# Mutating a minibinder against the protease Prp

The target is the ribosomal processing cysteine protease Prp from Bacillota.

Target sequence: MTRAIFRTRAQRILGFEISGHSGYAEAGEDIVCAGVSSAVQLTVNAVVEIIGVAAQVRSRREDAFVSLTLPGEMDDECMQQCQIALRALLLQLELLEEECPEFLNVIHSEV

Starting minibinder: SKYLEELRELLKEAVKTFSNYDEDLYKKIIDTAKEAAKEDGRRQILVDLAEALNKAAKNKDVETGGVIIMALFPNVHRFMQ

A model of the two together, with the target as the first chain:
Amino acid sequence: MTRAIFRTRAQRILGFEISGHSGYAEAGEDIVCAGVSSAVQLTVNAVVEIIGVAAQVRSRREDAFVSLTLPGEMDDECMQQCQIALRALLLQLELLEEECPEFLNVIHSEV
Amino acid sequence: SKYLEELRELLKEAVKTFSNYDEDLYKKIIDTAKEAAKEDGRRQILVDLAEALNKAAKNKDVETGGVIIMALFPNVHRFMQ
């Protein structure tokens, strides 16, 4: 099962982490993991390359882990632009979770 | 639309069986998408994505299949609204 945790504060997304289970995925989990990974990469590119924010991005191949954390201090315009990208990812994953709940779990963690 | 509901359920099955290609399943997916597009021409994207999903499944192309699934479910959801 792919797990997606979105860290939030006062209705702003501050970061996320995506992970799968250890080992190789079952049938169906591979396609869901591939789709999630593609959406995550689009989002990371939007934040880091297009908006130009120095987000902390970490990845681990063993369990398909990816995390992004926004800097603690940000100009308001950049924060608003990042929220568009991050909320688009959240919406996409929530729609996929609704259709494939056995393969994806989306978690909101207020910090 | 009954065709959008049916397509949604068929796509769930396609996810579960992606590595075990079933030509009849993809024929149903494509035919159902075509029926939905006859109701509303804006739905042609569902036909195009369904045909691409069939090709990815036949070739066992998990990466392409994943991208297509990420497009298909939200488009079906929006058309059902």

All structures and binding effects described here, however believable, were computed rather than measured.

## Trial 1: S19Y

Binder Ser19, in the loop after helix 1, only grazed the target's Ala27. Replacing it with tyrosine was computed to be favorable, and this design became the template, the best so far and the basis for further mutations. Tyr19 lay against Ala27 and Asp30 and hydrogen-bonded to Asp30. Binder Val15 also gained contact with target Ile31 and a backbone hydrogen bond to Gly28. The long aromatic side chain probably bridged a gap that serine could not.

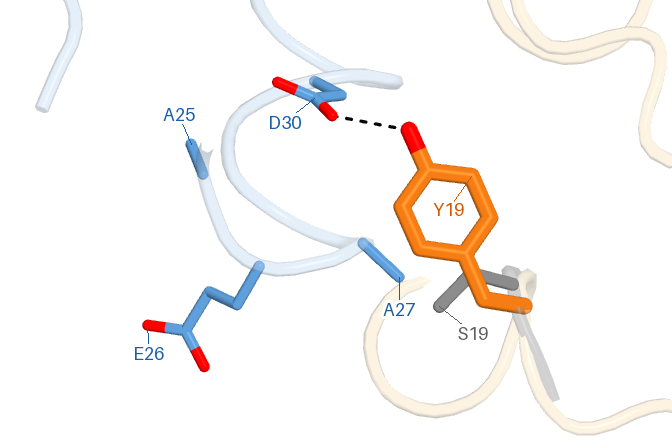
S19Y near target Ala27 and Asp30, with the old side chain gray, the new one orange and target residues blue. Here and below, any dashes link polar atoms that lie close in one sampled model; the description keeps to bonds found in a majority of the models.

## Trial 2: R43Q+M70V

Binder Arg43, in helix 3, had no lasting target contact, while Met70, in helix 4, touched the target's Gly35, Gln92 and Leu96. The modelled interaction got weaker. Gln43 stayed off the interface, and Val70 kept the backbone hydrogen bond to Gln92 but no longer reached Leu96. The shorter side chain is the likelier cause, though it was not tested alone.

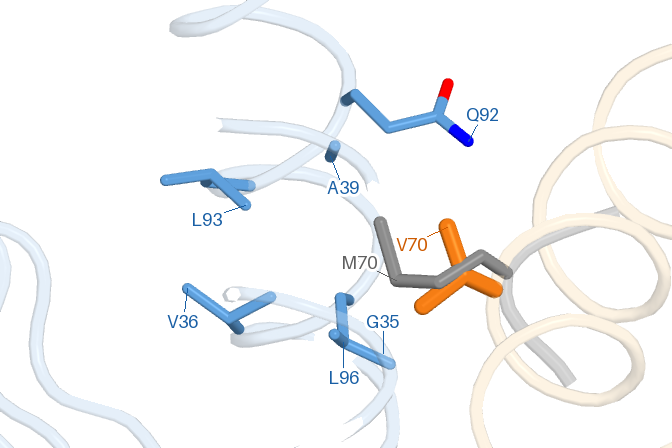
M70V beside target Gly35, Gln92 and Leu96.

## Trial 3: K16L+Y19T

Lys16, in binder helix 1, formed a salt bridge with target Glu102 and leaned on Phe103; Tyr19 held Ala27 and Asp30. Together the mutations were computed to be strongly unfavorable. Leu16 retained Phe103 but could not pair with Glu102, and Thr19 lost steady contact altogether. Binder Val15 also gave up Ile31 and its hydrogen bond to Gly28. Losses at either position could have contributed.

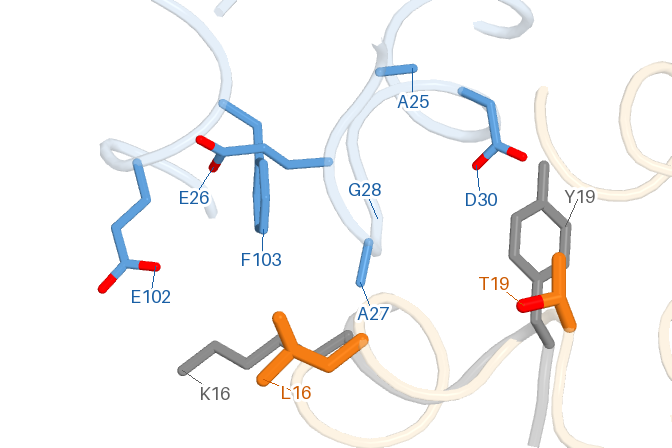
K16L+Y19T with target Ala27, Asp30, Glu102 and Phe103.

## Trial 4: K16F

Here only binder Lys16, the partner of target Glu102 and Phe103, was changed. Phenylalanine weakened the modelled interaction. Its ring touched both residues, but the salt bridge was gone, and binder Phe73 lost target Leu96. Next to a glutamate, positive charge seems to be worth more than extra nonpolar surface.

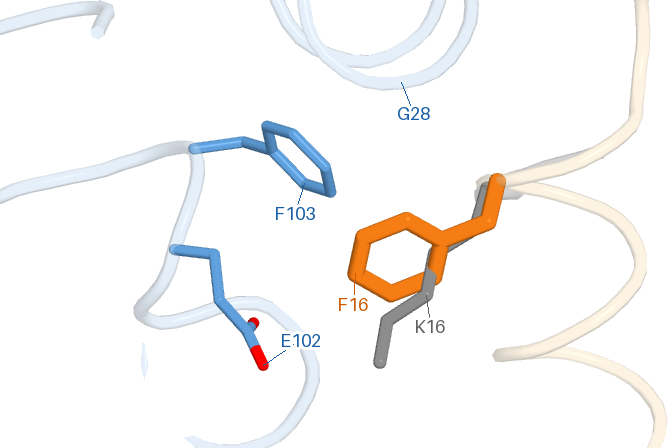
K16F beside target Glu102 and Phe103.

## Trial 5: Y19S+M70F

The binder's Tyr19 covered target Ala27 and Asp30, and its Met70 sat against Gly35, Gln92 and Leu96. The computed effect of this pair was very unfavorable. Phe70 spread further, onto Val36, Ala39 and Leu93, but Ser19 held nothing steadily, and binder Pro74 left target Leu95. Whatever the ring at 70 offered, it apparently could not make up for the missing tyrosine.

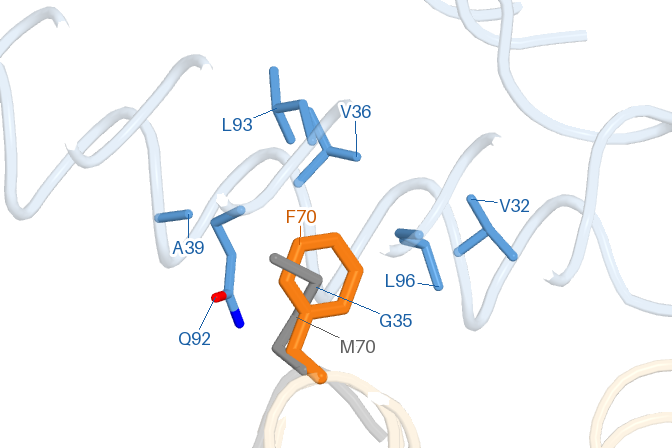
M70F among target Gly35, Val36, Ala39, Gln92, Leu93 and Leu96.

## Trial 6: V62M+G66S

In binder helix 4, Val62 rested on target Asp30 and Ile31, and Gly66 brushed Ile31, Ala34 and Gly35. The modelled interaction became much weaker. Met62 kept the same partners, Ser66 pressed against Ile31 and Ala34, and binder Pro74 lost Leu95. Both mutations added bulk where the helices approach closely, so crowding is a plausible explanation.

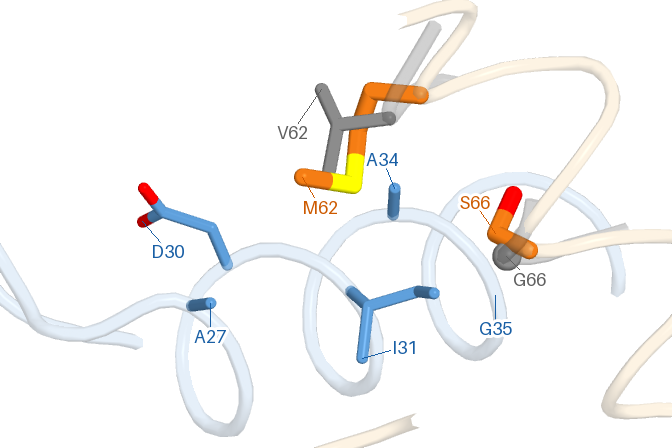
V62M+G66S facing target Asp30, Ile31, Ala34 and Gly35.

## Trial 7: L25F+H77R

Leu25, in binder helix 2, made no steady target contact, and His77, in helix 4, touched the target's Leu95. This combination was computed to be favorable and became the new template. Phe25 remained away from the target, while Arg77 kept Leu95 and added a salt bridge to Glu98. Arginine can offer its hydrocarbon stem to a leucine and its charged tip to an acid, although an indirect benefit from Phe25 cannot be excluded.

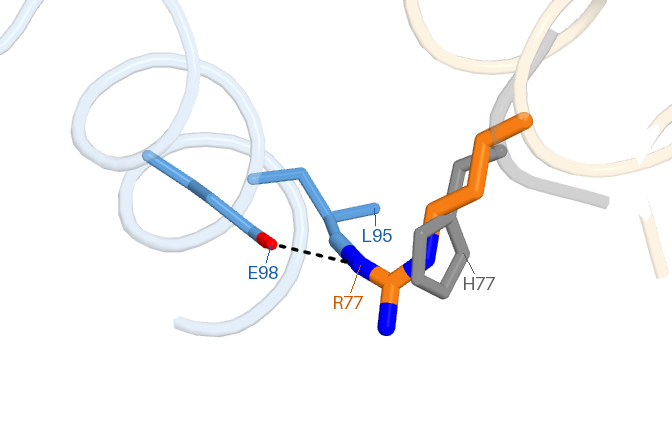
H77R beside target Leu95 and Glu98.

## Trial 8: Y19K

Binder Tyr19 lay over target Ala27 and donated a hydrogen bond to Asp30. With lysine in its place, the modelled interaction weakened sharply. Lys19 formed a salt bridge with Asp30, but the packing disappeared, as did the backbone hydrogen bond from binder Val15 to Gly28. A flexible charge was apparently a poor substitute for a flat ring.

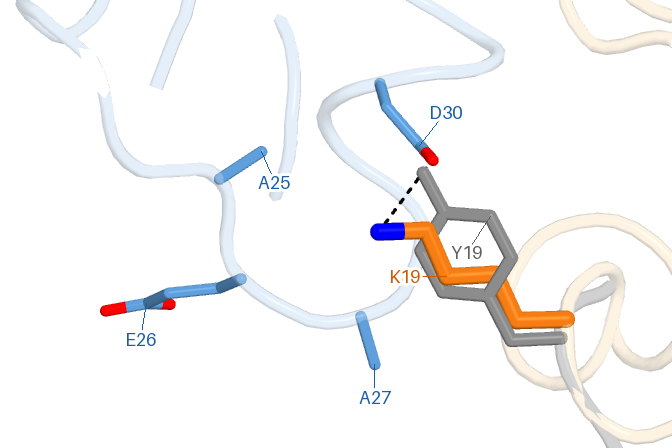
Y19K near target Ala27 and Asp30.

## Trial 9: I69K

Ile69, in binder helix 4, made a hydrophobic contact with target Ile31. Lysine was computed to be highly unfavorable. No reliable bound arrangement emerged, so its contacts could not be read. Burying a charge against a nonpolar side chain is generally costly, which may explain the result.

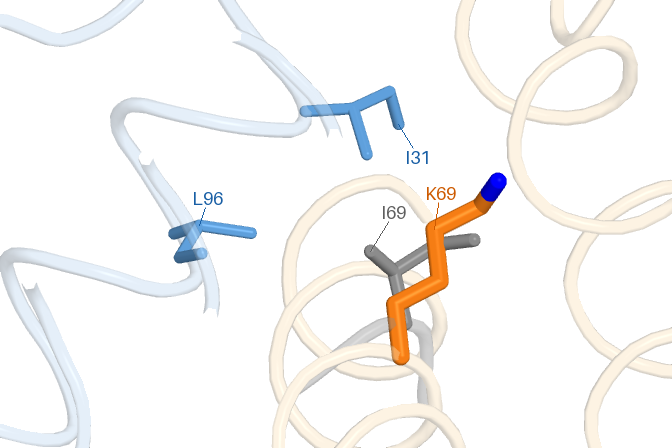
I69K with target Ile31 and Leu96.

## Trial 10: Y19S

This mutation returned binder Tyr19, the partner of target Ala27 and Asp30, to the original serine. The modelled interaction got far weaker. Ser19 had no stable contact, and binder Val15 slipped off Ile31. Made alone, the reversal showed how heavily the template depended on the tyrosine, which may also have helped seat Val15.

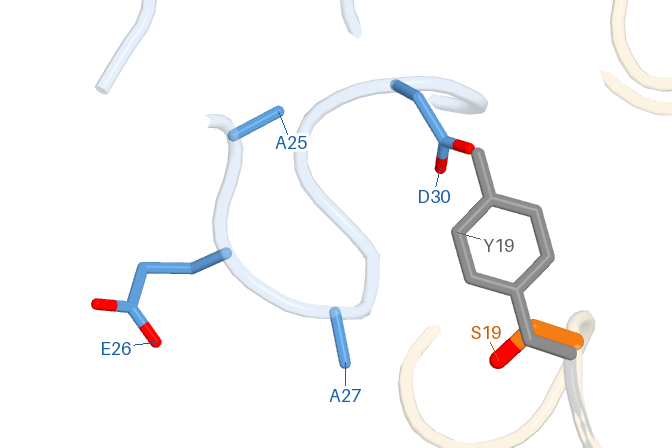
Y19S near target Ala27 and Asp30.

## Trial 11: Y19H

Histidine offered a smaller ring in place of binder Tyr19, which touched target Ala27 and Asp30. The change was computed to be unfavorable, though less so than serine or lysine. His19 preserved both contacts and the hydrogen bond to Asp30, but binder Val15 lost Ile31. A hydrogen-bonding ring seems to suit this site, with tyrosine's size fitting better.

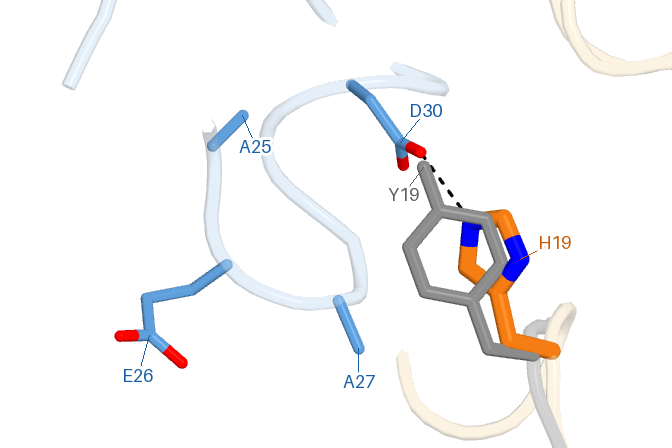
Y19H near target Ala27 and Asp30.

## Trial 12: K55E+P74N

In the current template, neither Lys55 in binder helix 3 nor Pro74 in helix 4 touched the target consistently. The modelled interaction got stronger, and both mutations were carried forward. Asn74 hydrogen-bonded to target Gln92, Glu55 stayed clear of the target, and binder Phe73 lost Leu96. The new amide pairing is a likely source of the gain, and removing a proline may have eased the helix, but the mutations were not separated.

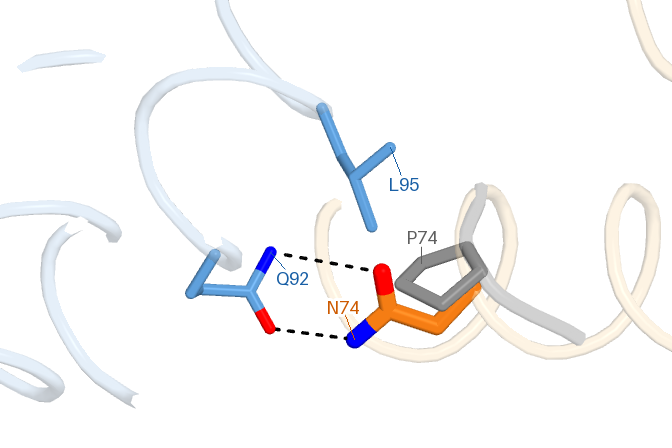
P74N beside target Gln92 and Leu95.

## Trial 13: V62M

Binder Val62, against target Asp30 and Ile31, was now changed to methionine on its own. The computed effect was unfavorable. Met62 touched the same residues, so the contacts did not explain the loss; compact valine may simply fit better. The drop was smaller than in trial 6, hinting that G66S had added its own penalty, although the templates differed.

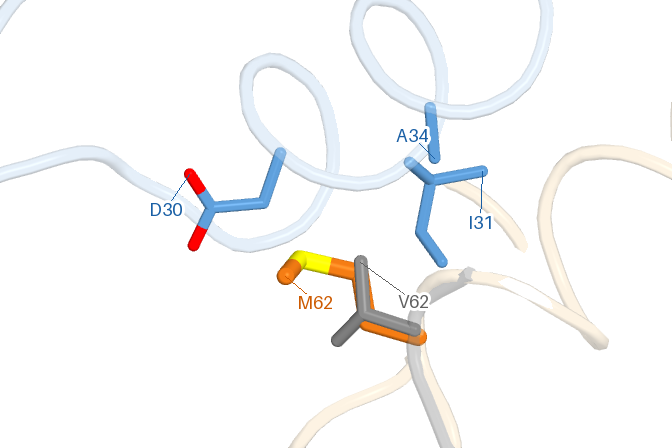
V62M facing target Asp30, Ile31 and Ala34.

## Trial 14: V62T+N74R

The binder's Val62 contacted target Asp30 and Ile31, and its Asn74 was hydrogen-bonded to Gln92. These mutations made the modelled interaction weaker. Thr62 kept valine's partners, whereas Arg74 only skimmed Gln92. The lost hydrogen bond may be responsible, or threonine's hydroxyl may have been less suited to Ile31.

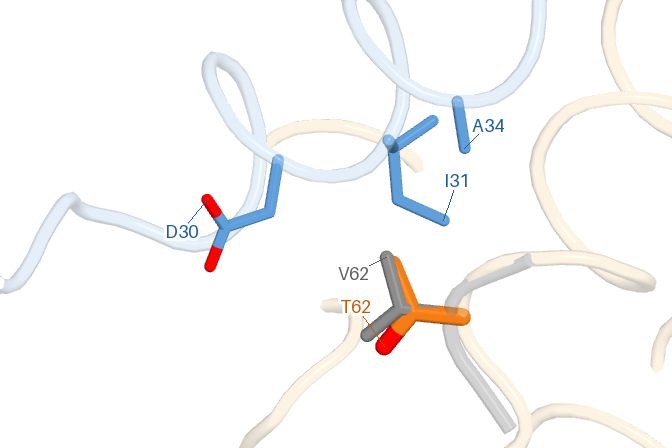
V62T facing target Asp30, Ile31 and Ala34.

## Trial 15: I69Y

Binder Ile69 rested against target Ile31. Tyrosine here was computed to be strongly unfavorable. Tyr69 still touched Ile31, but binder Val15 shifted from Ile31 to Val32, and Phe73 picked up Leu95 and Leu96. The bulky ring probably disturbed the fit around Ile31. Together with the lysine result, this suggested a need for a moderately sized, nonpolar side chain.

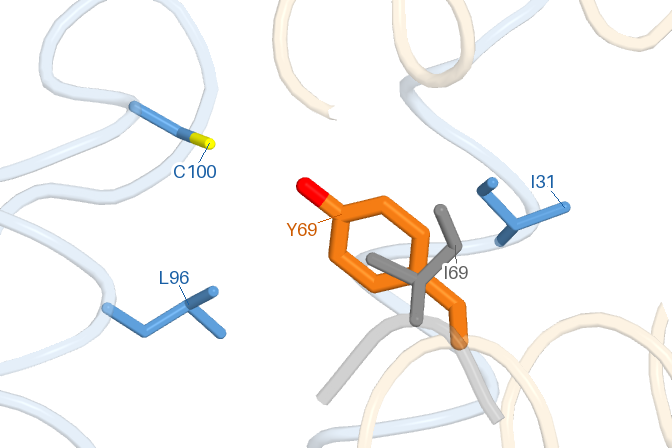
I69Y with target Ile31, Leu96 and Cys100.

## Trial 16: F73H

Phe73, in binder helix 4, lay against the target's Glu99 and Cys100. Histidine left the modelled interaction weaker. His73 kept only Glu99, and binder Val15 lost Cys100 as well. The smaller, more polar ring presumably covered this cysteine less well.

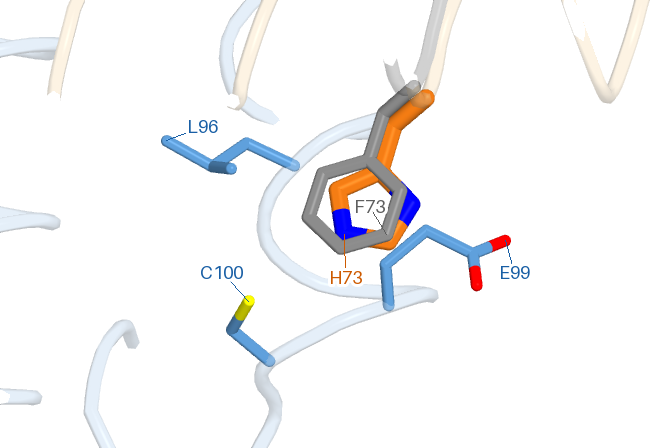
F73H near target Leu96, Glu99 and Cys100.

## Trial 17: Y19S+V62T

Binder Tyr19 and Val62 both touched target Asp30, the former also reaching Ala27 and the latter Ile31. Changing both was computed to be very unfavorable. Thr62 held its contacts, but Ser19 made no lasting ones, and binder Val15 lost its hydrogen bond to Gly28. Given trial 10, removing the tyrosine could account for most of the drop.

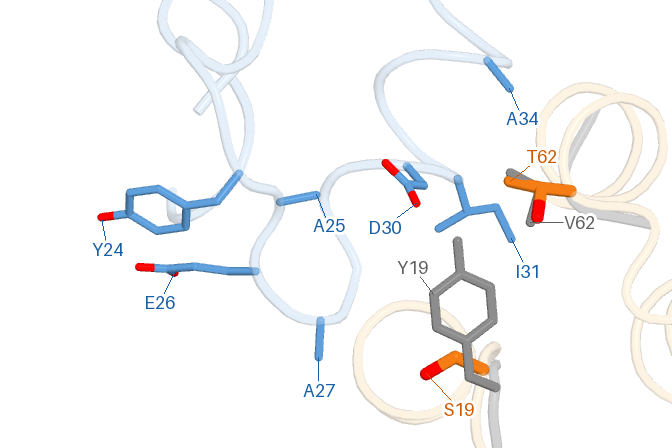
Y19S+V62T with target Ala27, Asp30 and Ile31.

## Trial 18: Y19S+R77H

This pair restored the starting residues at binder Tyr19, which met target Ala27 and Asp30, and Arg77, which in this template touched only Leu95. The modelled interaction weakened greatly. His77 kept Leu95, but Ser19 was disengaged. Elsewhere, binder Met70 gained Ala39, while Ile69 lost Ile31 and Val15 lost its hydrogen bond to Gly28. The tyrosine again seemed the main loss, leaving the effect of R77H unresolved.

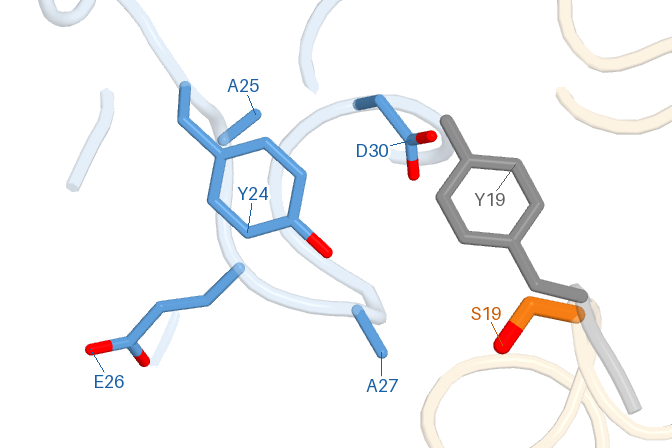
Y19S near target Ala27 and Asp30.

## The final design

The best design came from trial 12 and carried S19Y+L25F+K55E+P74N+H77R. Its interface was modelled with confidence, and its predicted binding was far stronger than that of the starting minibinder.

Final sequence: SKYLEELRELLKEAVKTFYNYDEDFYKKIIDTAKEAAKEDGRRQILVDLAEALNEAAKNKDVETGGVIIMALFNNVRRFMQ

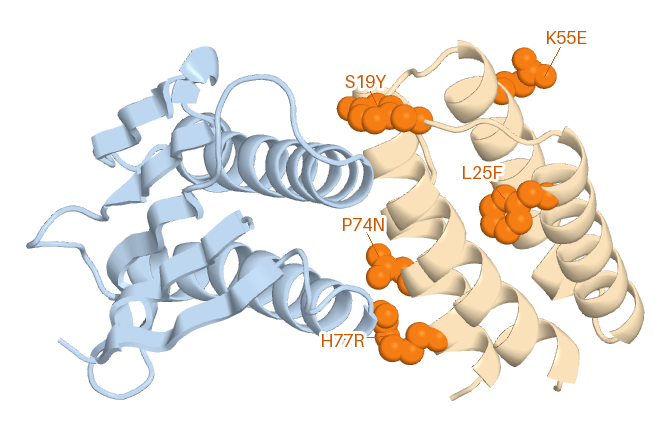
The final complex, with the target pale blue, the binder pale orange and side chains that differ from the start as orange spheres.

## What the target wants

The predictions favored a hydrogen-bonding aromatic at binder position 19, with tyrosine the best tried against target Ala27 and Asp30. Around target Ile31 they favored the existing nonpolar cluster of binder Val15, Phe18, Val62 and Ile69, although 15 and 18 were never varied. Binder Phe73 suited target Cys100, and Met70 provided the reach to Leu96.

At the edges, the models favored Lys16 opposite target Glu102, while the untested binder residues Arg8 and Lys12 met Glu99. Asn74 against target Gln92 and Arg77 against Leu95 each arrived with a second mutation, so their value was less certain, and the salt bridge from Arg77 to Glu98 did not persist in the final model.

The predictions argued against small or lysine side chains at 19, losing the charge at 16, charge or bulk at 69, and histidine at 73. They also disfavored methionine at 62 and, more tentatively, enlarging Gly66 or shortening Met70.